The target is a MIP18 family-like domain-containing protein from an unclassified Candidatus Bathyarchaeota archaeon.

Target sequence: MITNVKEEETGVLKVEFVPSSPFCPIAFKLATDIKNAAMKVAGVKKALIYCRGHTMEQQINDMTNKEAQ

The binder is an antibody Fv, numbered sequentially along each chain.

Starting design: VH: QVQLVESGGGVVQPGRSLRLSCAASGFSSSNLVMHWVRQAPGKGLEWVALISEKGDIKYYSDSVKGRFTISRDNSKNTLYLQLKSLRPDDTAVYYCVGRLLLPLTGSILHWGQGTLVTVSS VL: DIQMTQSPSSLSASIGDRVTITCRASRHIYDVLNWYQHKPGRAPKLLIYEADKLEAGVPSRFSGSGSGTDFTFTISSLQPEDFATYYCQQDLSEPWAFGGGTKVDIK

Backbone model:
Amino acid sequence: MITNVKEEETGVLKVEFVPSSPFCPIAFKLATDIKNAAMKVAGVKKALIYCRGHTMEQQINDMTNKEAQ
Amino acid sequence: QVQLVESGGGVVQPGRSLRLSCAASGFSSSNLVMHWVRQAPGKGLEWVALISEKGDIKYYSDSVKGRFTISRDNSKNTLYLQLKSLRPDDTAVYYCVGRLLLPLTGSILHWGQGTLVTVSS
Amino acid sequence: DIQMTQSPSSLSASIGDRVTITCRASRHIYDVLNWYQHKPGRAPKLLIYEADKLEAGVPSRFSGSGSGTDFTFTISSLQPEDFATYYCQQDLSEPWAFGGGTKVDIK
């Protein structure tokens, strides 16, 4: 469930979501899908995706928001 | 190689208690979300309970809530299920199931071989 | 809580037949569905995870498909060792829910 969406600065979206379970086995896939969808929105240059309420949330968030340089 | 071995099953009278154990080897149990799943004779699979990696989150099915207690001792790589106020319909093979959550590849599930609990007069 | 409706409850088939089993979830579970094979006296064996992904070491005659609420499990050519009961299981949230099982008898 997406719980928060906001533009931190021009072209940078921050999206927070809570998976259905603290143990959801597809939470990283969900975060990736949300990122890909956010990047398709016109004017978005960067999307920051935060999983909340998951036992692996820090690792998921670090991996999802790691940028290709 | 991860192995999960249950023990502590047996034949008990209704109203009595048992403690089941699940010993993990080949992997640190502190990295596993642990579940109990049971199967009554001639019936399907039924989820019973879970405990988080650190032991701070526990969920129970409605059929056992208030009677069963899940716990773990990560220093011993062991999961427990305390069965209290046993009823004949608690008769089942009890499986422990370990889940290793992996951010990139999803998760890995491991099942033990089961331990039989028979509740009869 | 999510309920899983599995059909059929039993079937008989000949060696070499294509076998199809279905599961329906009471609400959307994405692709977070497992299929198990269970033989008497043995632990359940995971065959398929995430609806269509084959577990390592599982023969390729087993397959799964579907997403959302409707899922299908297929054995492309039934073998004598495939006599078992098969279960679907939603893995999205707790409590886990299993389908009622499908007993496959080989004629």
């Amino acid at each position: 469930m997406i719980t928060n969406v906001k533009e931190e600065e021009t072209g940078v979206l921050k999206v927070e979501f809570v998976p259905s379970s603290p143990f959801c086995p597809i939470a990283f896939k969900l975060a990736t899908d949300i990122k890909n969808a956010a990047m398709k929105v016109a004017g978005v240059k960067k999307a920051l995706i935060y999983c909340r309420g998951h036992t692996m949330e820090q690792q998921i968030n670090d991996m999802t928001n790691k940028e290709a340089q | 190689q991860v192995q999960l071995v249950e023990s502590g099953g047996g034949v008990v009278q209704p109203g009595r208690s048992l403690r089941l154990s699940c010993a993990a080897s080949g992997f640190s149990s502190s990295n596993l979300v642990m579940h109990w799943v049971r199967q009554a004779p001639g019936k399907g699979l039924e989820w019973v309970a879970l405990i988080s990696e650190k032991g701070d989150i526990k969920y129970y099915s409605d059929s056992v809530k208030g009677r069963f207690t899940i716990s773990r001792d990560n220093s011993k790589n062991t999961l427990y299920l305390q069965l209290k106020s046993l009823r004949p319909d608690d008769t089942a093979v009890y499986y422990c199931v370990g889940r290793l959550l992996l951010p990139l590849t999803g998760s890995i599930l491991h099942w033990g071989q089961g331990t039989l609990v028979t509740v009869s007069s | 809580d999510i309920q899983m409706t599995q059909s059929p409850s039993s079937l008989s088939a000949s060696i070499g037949d294509r076998v199809t089993i279905t599961c329906r979830a009471s609400r959307h579970i994405y692709d977070v569905l497992n299929w198990y094979q269970h033989k008497p006296g043995r632990a359940p064996k995971l065959l398929i995870y995430e609806a269509d992904k084959l577990e390592a070491g599982v023969p390729s005659r087993f397959s799964g498909s579907g997403s959302g609420t409707d899922f299908t499990f297929t054995i492309s050519s039934l073998q004598p060792e495939d006599f078992a009961t098969y279960y679907c299981q939603q893995d999205l949230s707790e409590p886990w829910a299993f389908g009622g099982g499908t007993k496959v008898d080989i004629k």

The site spans the target's S20–I26 and H54–M56 loops and its helical residues F28, L30, Q59 and M63. All structures and outcomes here are computed, not measured. Each variant is compared with the reference, the best design so far.

## Variant 1

The mutations are heavy-chain P103→E and S107→A, and light-chain L92→P. P103 rests on target M56 and Q59, S107 grazes P25, and L92's backbone hydrogen-bonds to S20. Do they improve predicted binding?

Result: No, predicted binding falls. P92 keeps the hydrogen bond, but E103 has no stable contact. A charge may suit the surface around M56 poorly.

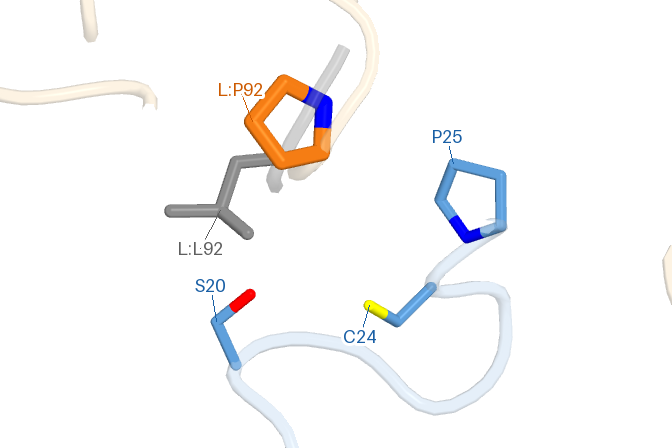
Light-chain L92→P near target S20, C24 and P25, with the old side chain gray, the new one orange and the target blue. These views use one predicted model apiece and draw its polar contacts as dashes; the description keeps to bonds found in a majority of the models.

## Variant 2

Heavy-chain L100→E changes a residue without stable target contact, and L104→G one lying against target F28 and M63. Is this a stronger partner in the model?

Result: No, a weaker one is predicted. E100 stays unengaged, G104 only brushes F28, and heavy-chain L101 loses target F23. Lost hydrophobic packing may contribute.

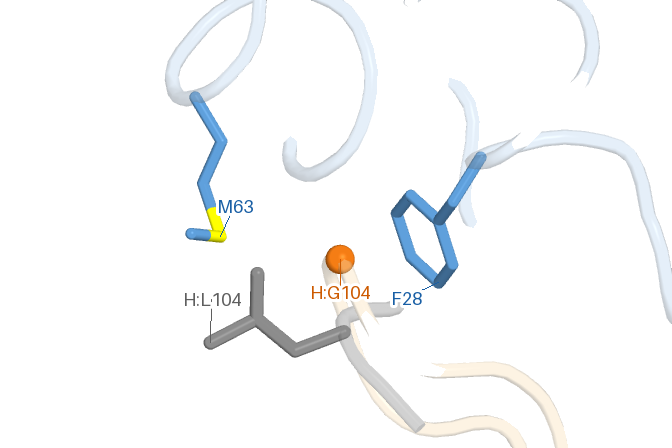
Heavy-chain L104→G beside target F28 and M63.

## Variant 3

Heavy-chain L104→M revisits the contact with target F28 and M63, while light-chain Y30→E replaces a ring against I26 and L30. Is the pair worth making?

Result: Not for binding; little change is expected. M104 keeps leucine's partners, while E30 merely grazes I26, so the ring may be dispensable.

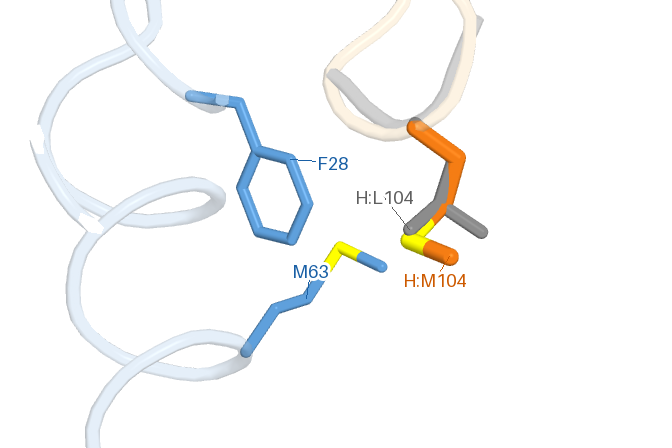
Heavy-chain L104→M beside target F28 and M63.

## Variant 4

The mutations are heavy-chain S52→L and Y59→F. S52 sits against target F23, and Y59 lightly touches P22 and F23. What happens to predicted binding?

Result: It becomes far weaker. No reliable pose emerges, so contacts cannot explain why. Leucine might crowd F23, but the lost tyrosine hydroxyl could also matter.

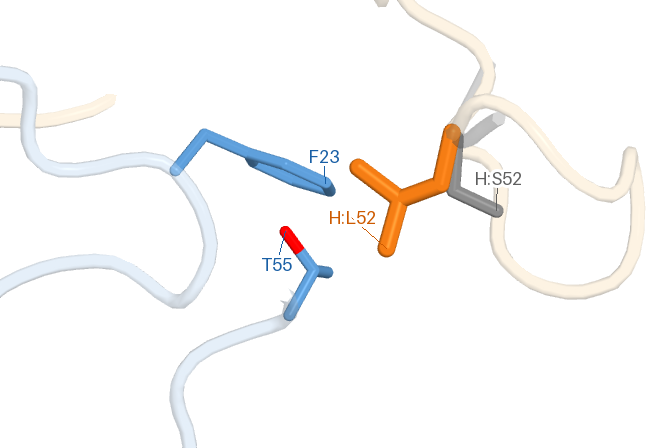
Heavy-chain S52→L, overlaid on the reference's pose, near target F23 and T55.

## Variant 5

Heavy-chain L104→F joins light-chain D91→S and L92→F. L104 contacts target F28 and M63, D91 grazes P25, and L92's backbone bonds to S20. Do they weaken predicted binding?

Result: No, it stays about the same. F104 keeps both partners, S91 still grazes P25, and F92 trades the bond for packing on I26. Light-chain D31 loses its salt bridge to target K29. Gains and losses may cancel.

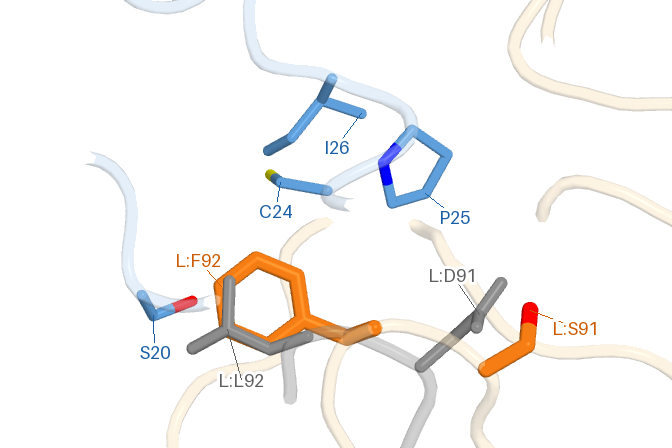
Light-chain L92→F and D91→S near target S20, C24, P25 and I26.

## Variant 6

Heavy-chain L50→W and R99→L come with light-chain L92→V. L50 contacts target F23, R99 brushes F23 and P25, and L92's backbone bonds to S20. Does the modelled binder bind better?

Result: No, predicted binding is far worse. The model finds no convincing pose. Tryptophan may leave F23 too little room, though no mutation can be singled out.

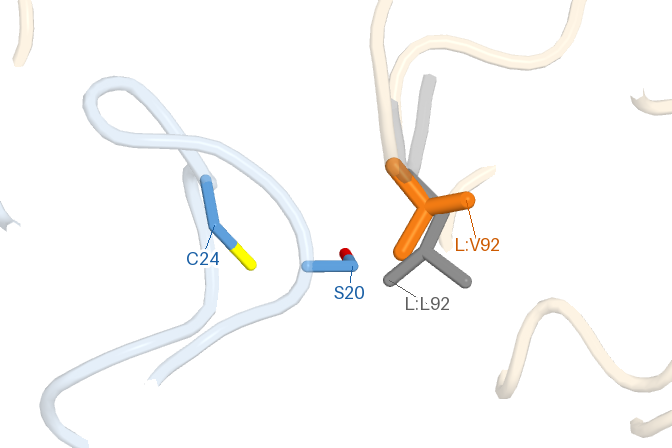
Light-chain L92→V near target S20 and C24.

## Variant 7

Heavy-chain K58→I alters a residue with no stable target contact, and light-chain S93→E one touching target S20. Should we expect a stronger partner?

Result: Yes, a stronger one is predicted, and it becomes the reference. E93 adds a hydrogen bond to S20 as light-chain L92 loses its own. Glutamate's reach toward the serine plausibly helps, though I58, still without contact, could contribute indirectly.

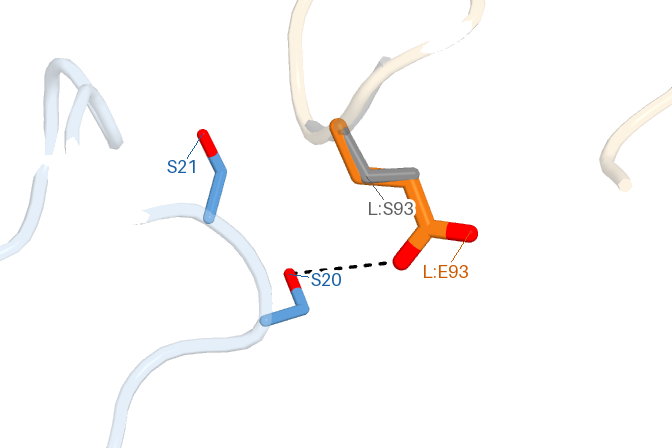
Light-chain S93→E beside target S20 and S21.

## Variant 8

The mutations are heavy-chain L50→V, at a contact with target F23, and P103→I, at one with M56 and Q59. Are they worthwhile?

Result: Probably, yes. A binding gain is predicted, and both are carried forward. I103 extends its contacts to F28, I60 and M63. V50 retains F23, which heavy-chain Y59 and light-chain E94 now also meet. Better hydrophobic fit at either site could explain the gain.

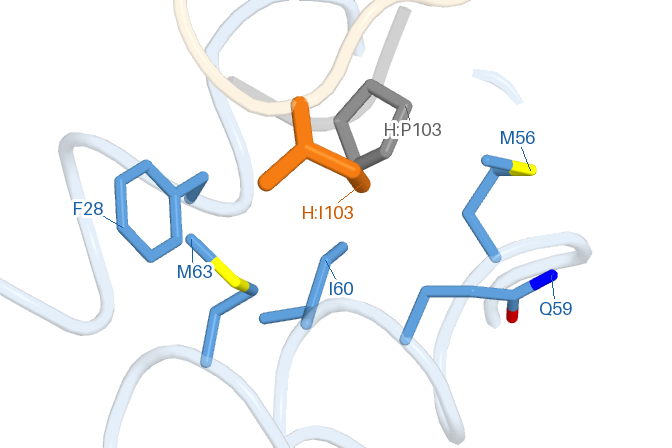
Heavy-chain P103→I among target F28, M56, Q59, I60 and M63.

## Variant 9

Heavy-chain L101→F and I103→L accompany light-chain L92→V. L101 contacts target F23 and M56, I103 spans F28, M56, Q59, I60 and M63, and L92 skims S20, S21 and C24. How does predicted binding respond?

Result: It is essentially unchanged. F101 adds H54, while L103 keeps only Q59. V92's backbone bonds to S20 as light-chain E93's bond disappears. These exchanges may offset each other.

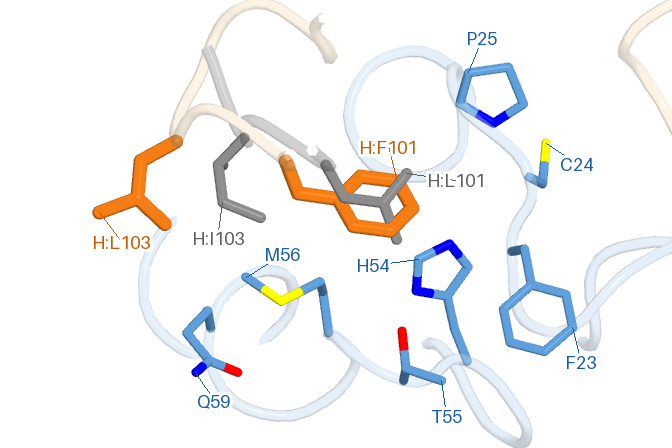
Heavy-chain L101→F and I103→L near target F23, C24, P25, H54, T55, M56 and Q59.

## Variant 10

Heavy-chain S107→T enlarges a residue grazing target P25, and light-chain Y30→F removes the hydroxyl from the ring against I26 and L30. Is the binder predicted to be weaker?

Result: No, predicted binding holds steady. T107 settles against P25 and F30 keeps both partners, suggesting that the hydroxyl matters little.

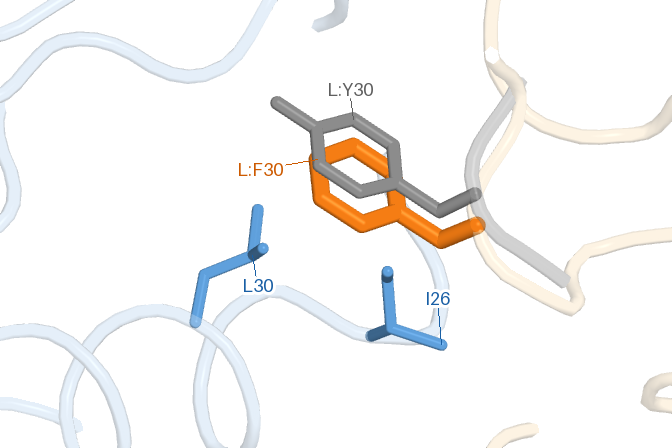
Light-chain Y30→F beside target I26 and L30.

## Variant 11

The mutations are heavy-chain L104→N and light-chain E93→Q. L104 now rests only on target F28, and E93 hydrogen-bonds to S20. Does predicted binding go up?

Result: No, it stays about level. N104 disengages, and Q93 touches S20 without bonding. Light-chain L92's backbone bond to S20 returns, perhaps compensating, and L104 may matter less with heavy-chain I103 alongside.

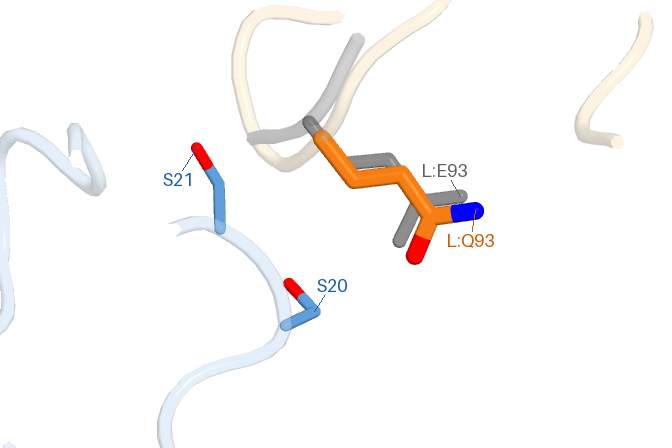
Light-chain E93→Q beside target S20 and S21.

## Variant 12

Heavy-chain R99→Y, T105→G and S107→A all lie in CDR-H3. R99 contacts target P25, T105 has no stable partner, and S107 grazes P25. Do they give a stronger modelled partner?

Result: Yes, a stronger one is predicted, and it becomes the reference. The new residues touch the target only lightly, but heavy-chain G106 gains a backbone-to-backbone hydrogen bond with P25, and L101 now packs there too. The loop may sit more favorably, although heavy-chain I103 loses F28 and M63, and light-chain D31 its salt bridge.

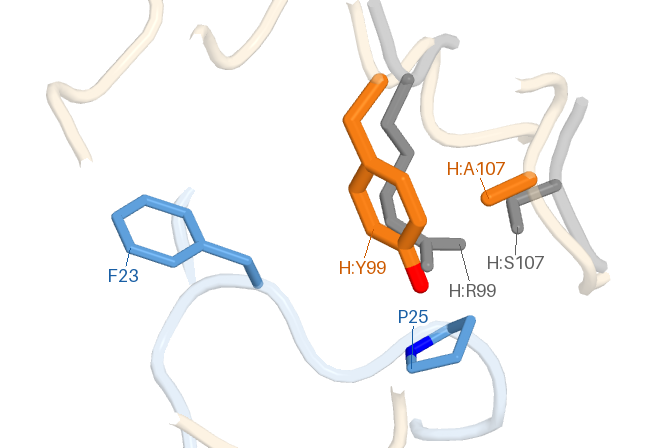
Heavy-chain R99→Y and S107→A near target F23 and P25.

## Variant 13

Heavy-chain L104→S replaces a contact with target F28, and A107→N enlarges a residue brushing P25. Is this pair worth adopting?

Result: Probably not; binding is predicted to fall. S104 disengages, N107 presses on P25, and heavy-chain G106 loses its backbone bond. Since asparagine at 104 was tolerated, disturbance around P25 may be the likelier cause.

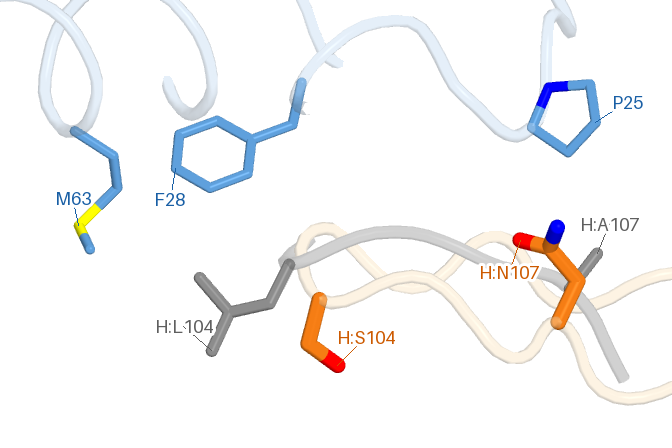
Heavy-chain L104→S and A107→N near target P25, F28 and M63.

## Variant 14

The mutations are heavy-chain G106→W and light-chain E93→L. G106's backbone hydrogen-bonds to target P25, and E93 bonds to S20. What is the consequence for predicted binding?

Result: It becomes weaker. W106 only skims P25, and L93 touches S20 without bonding. Both hydrogen bonds are gone, and tryptophan may not tolerate the backbone shape that glycine allows.

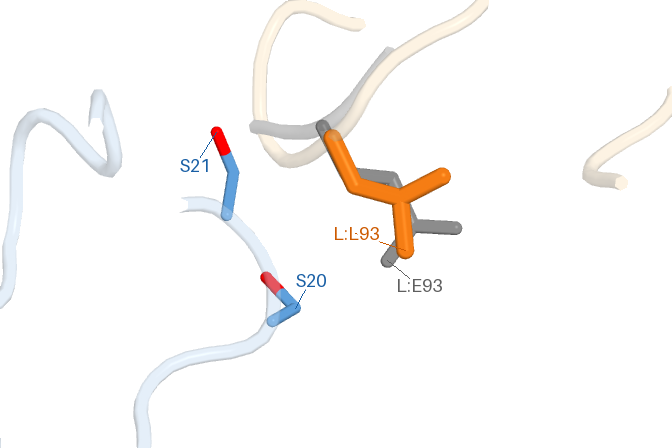
Light-chain E93→L beside target S20 and S21.

## Variant 15

Heavy-chain Y99→M joins light-chain L92→T and E94→W. Y99 brushes target F23 and P25, L92 contacts I26, and E94 hydrogen-bonds to S21 while touching F23. Do they weaken the modelled interaction?

Result: Yes, predicted binding is far weaker. M99 and W94 pack against F23 and T92's backbone bonds to S20, but the S21 bond and light-chain E93's S20 bond vanish. Losing these polar contacts, or crowding F23, may be responsible.

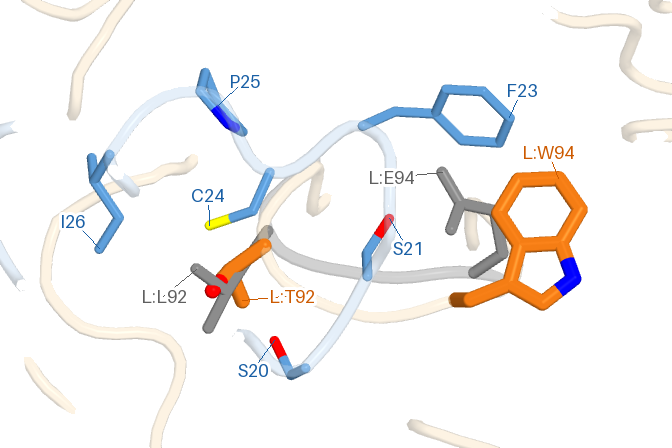
Light-chain L92→T and E94→W near target S20, S21, F23, C24, P25 and I26.

## What the target wants

The best design is variant 12, carrying heavy-chain L50→V, K58→I, R99→Y, P103→I, T105→G and S107→A, and light-chain S93→E. It is predicted to bind far better than the start, with moderate confidence in its interface.

Final design: VH: QVQLVESGGGVVQPGRSLRLSCAASGFSSSNLVMHWVRQAPGKGLEWVAVISEKGDIIYYSDSVKGRFTISRDNSKNTLYLQLKSLRPDDTAVYYCVGYLLLILGGAILHWGQGTLVTVSS VL: DIQMTQSPSSLSASIGDRVTITCRASRHIYDVLNWYQHKPGRAPKLLIYEADKLEAGVPSRFSGSGSGTDFTFTISSLQPEDFATYYCQQDLEEPWAFGGGTKVDIK

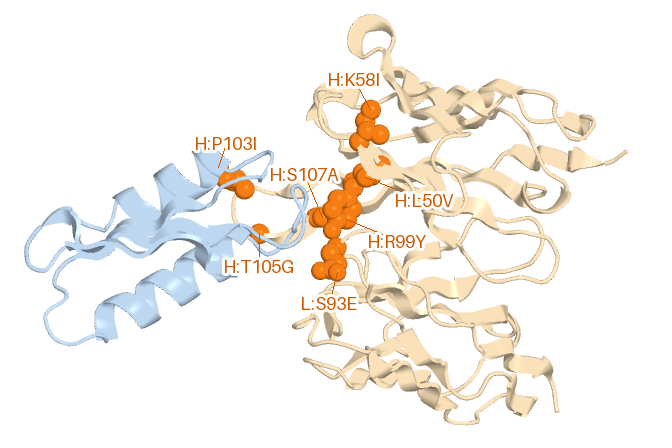
The final complex, with the target pale blue, the binder pale orange and side chains that differ from the start as orange spheres.

Although the mutations were all tested in groups, the predictions favor a largely hydrophobic cradle for target F23, built from heavy-chain V33, V50, S52, I57, Y59 and L101. They also favor an aliphatic side chain at heavy-chain 103 facing M56 and Q59, and glycine at 106, with small neighbors, bonding to P25. On the light chain, V32 and L92 cover I26, while E93 and E94 hydrogen-bond to S20 and S21. Heavy-chain 104 and light-chain 30 appear more forgiving.

The predictions argue against extra bulk at heavy-chain 50, 52 or 106, a negative charge at heavy-chain 103, and hydrophobic replacements for light-chain E93 or E94.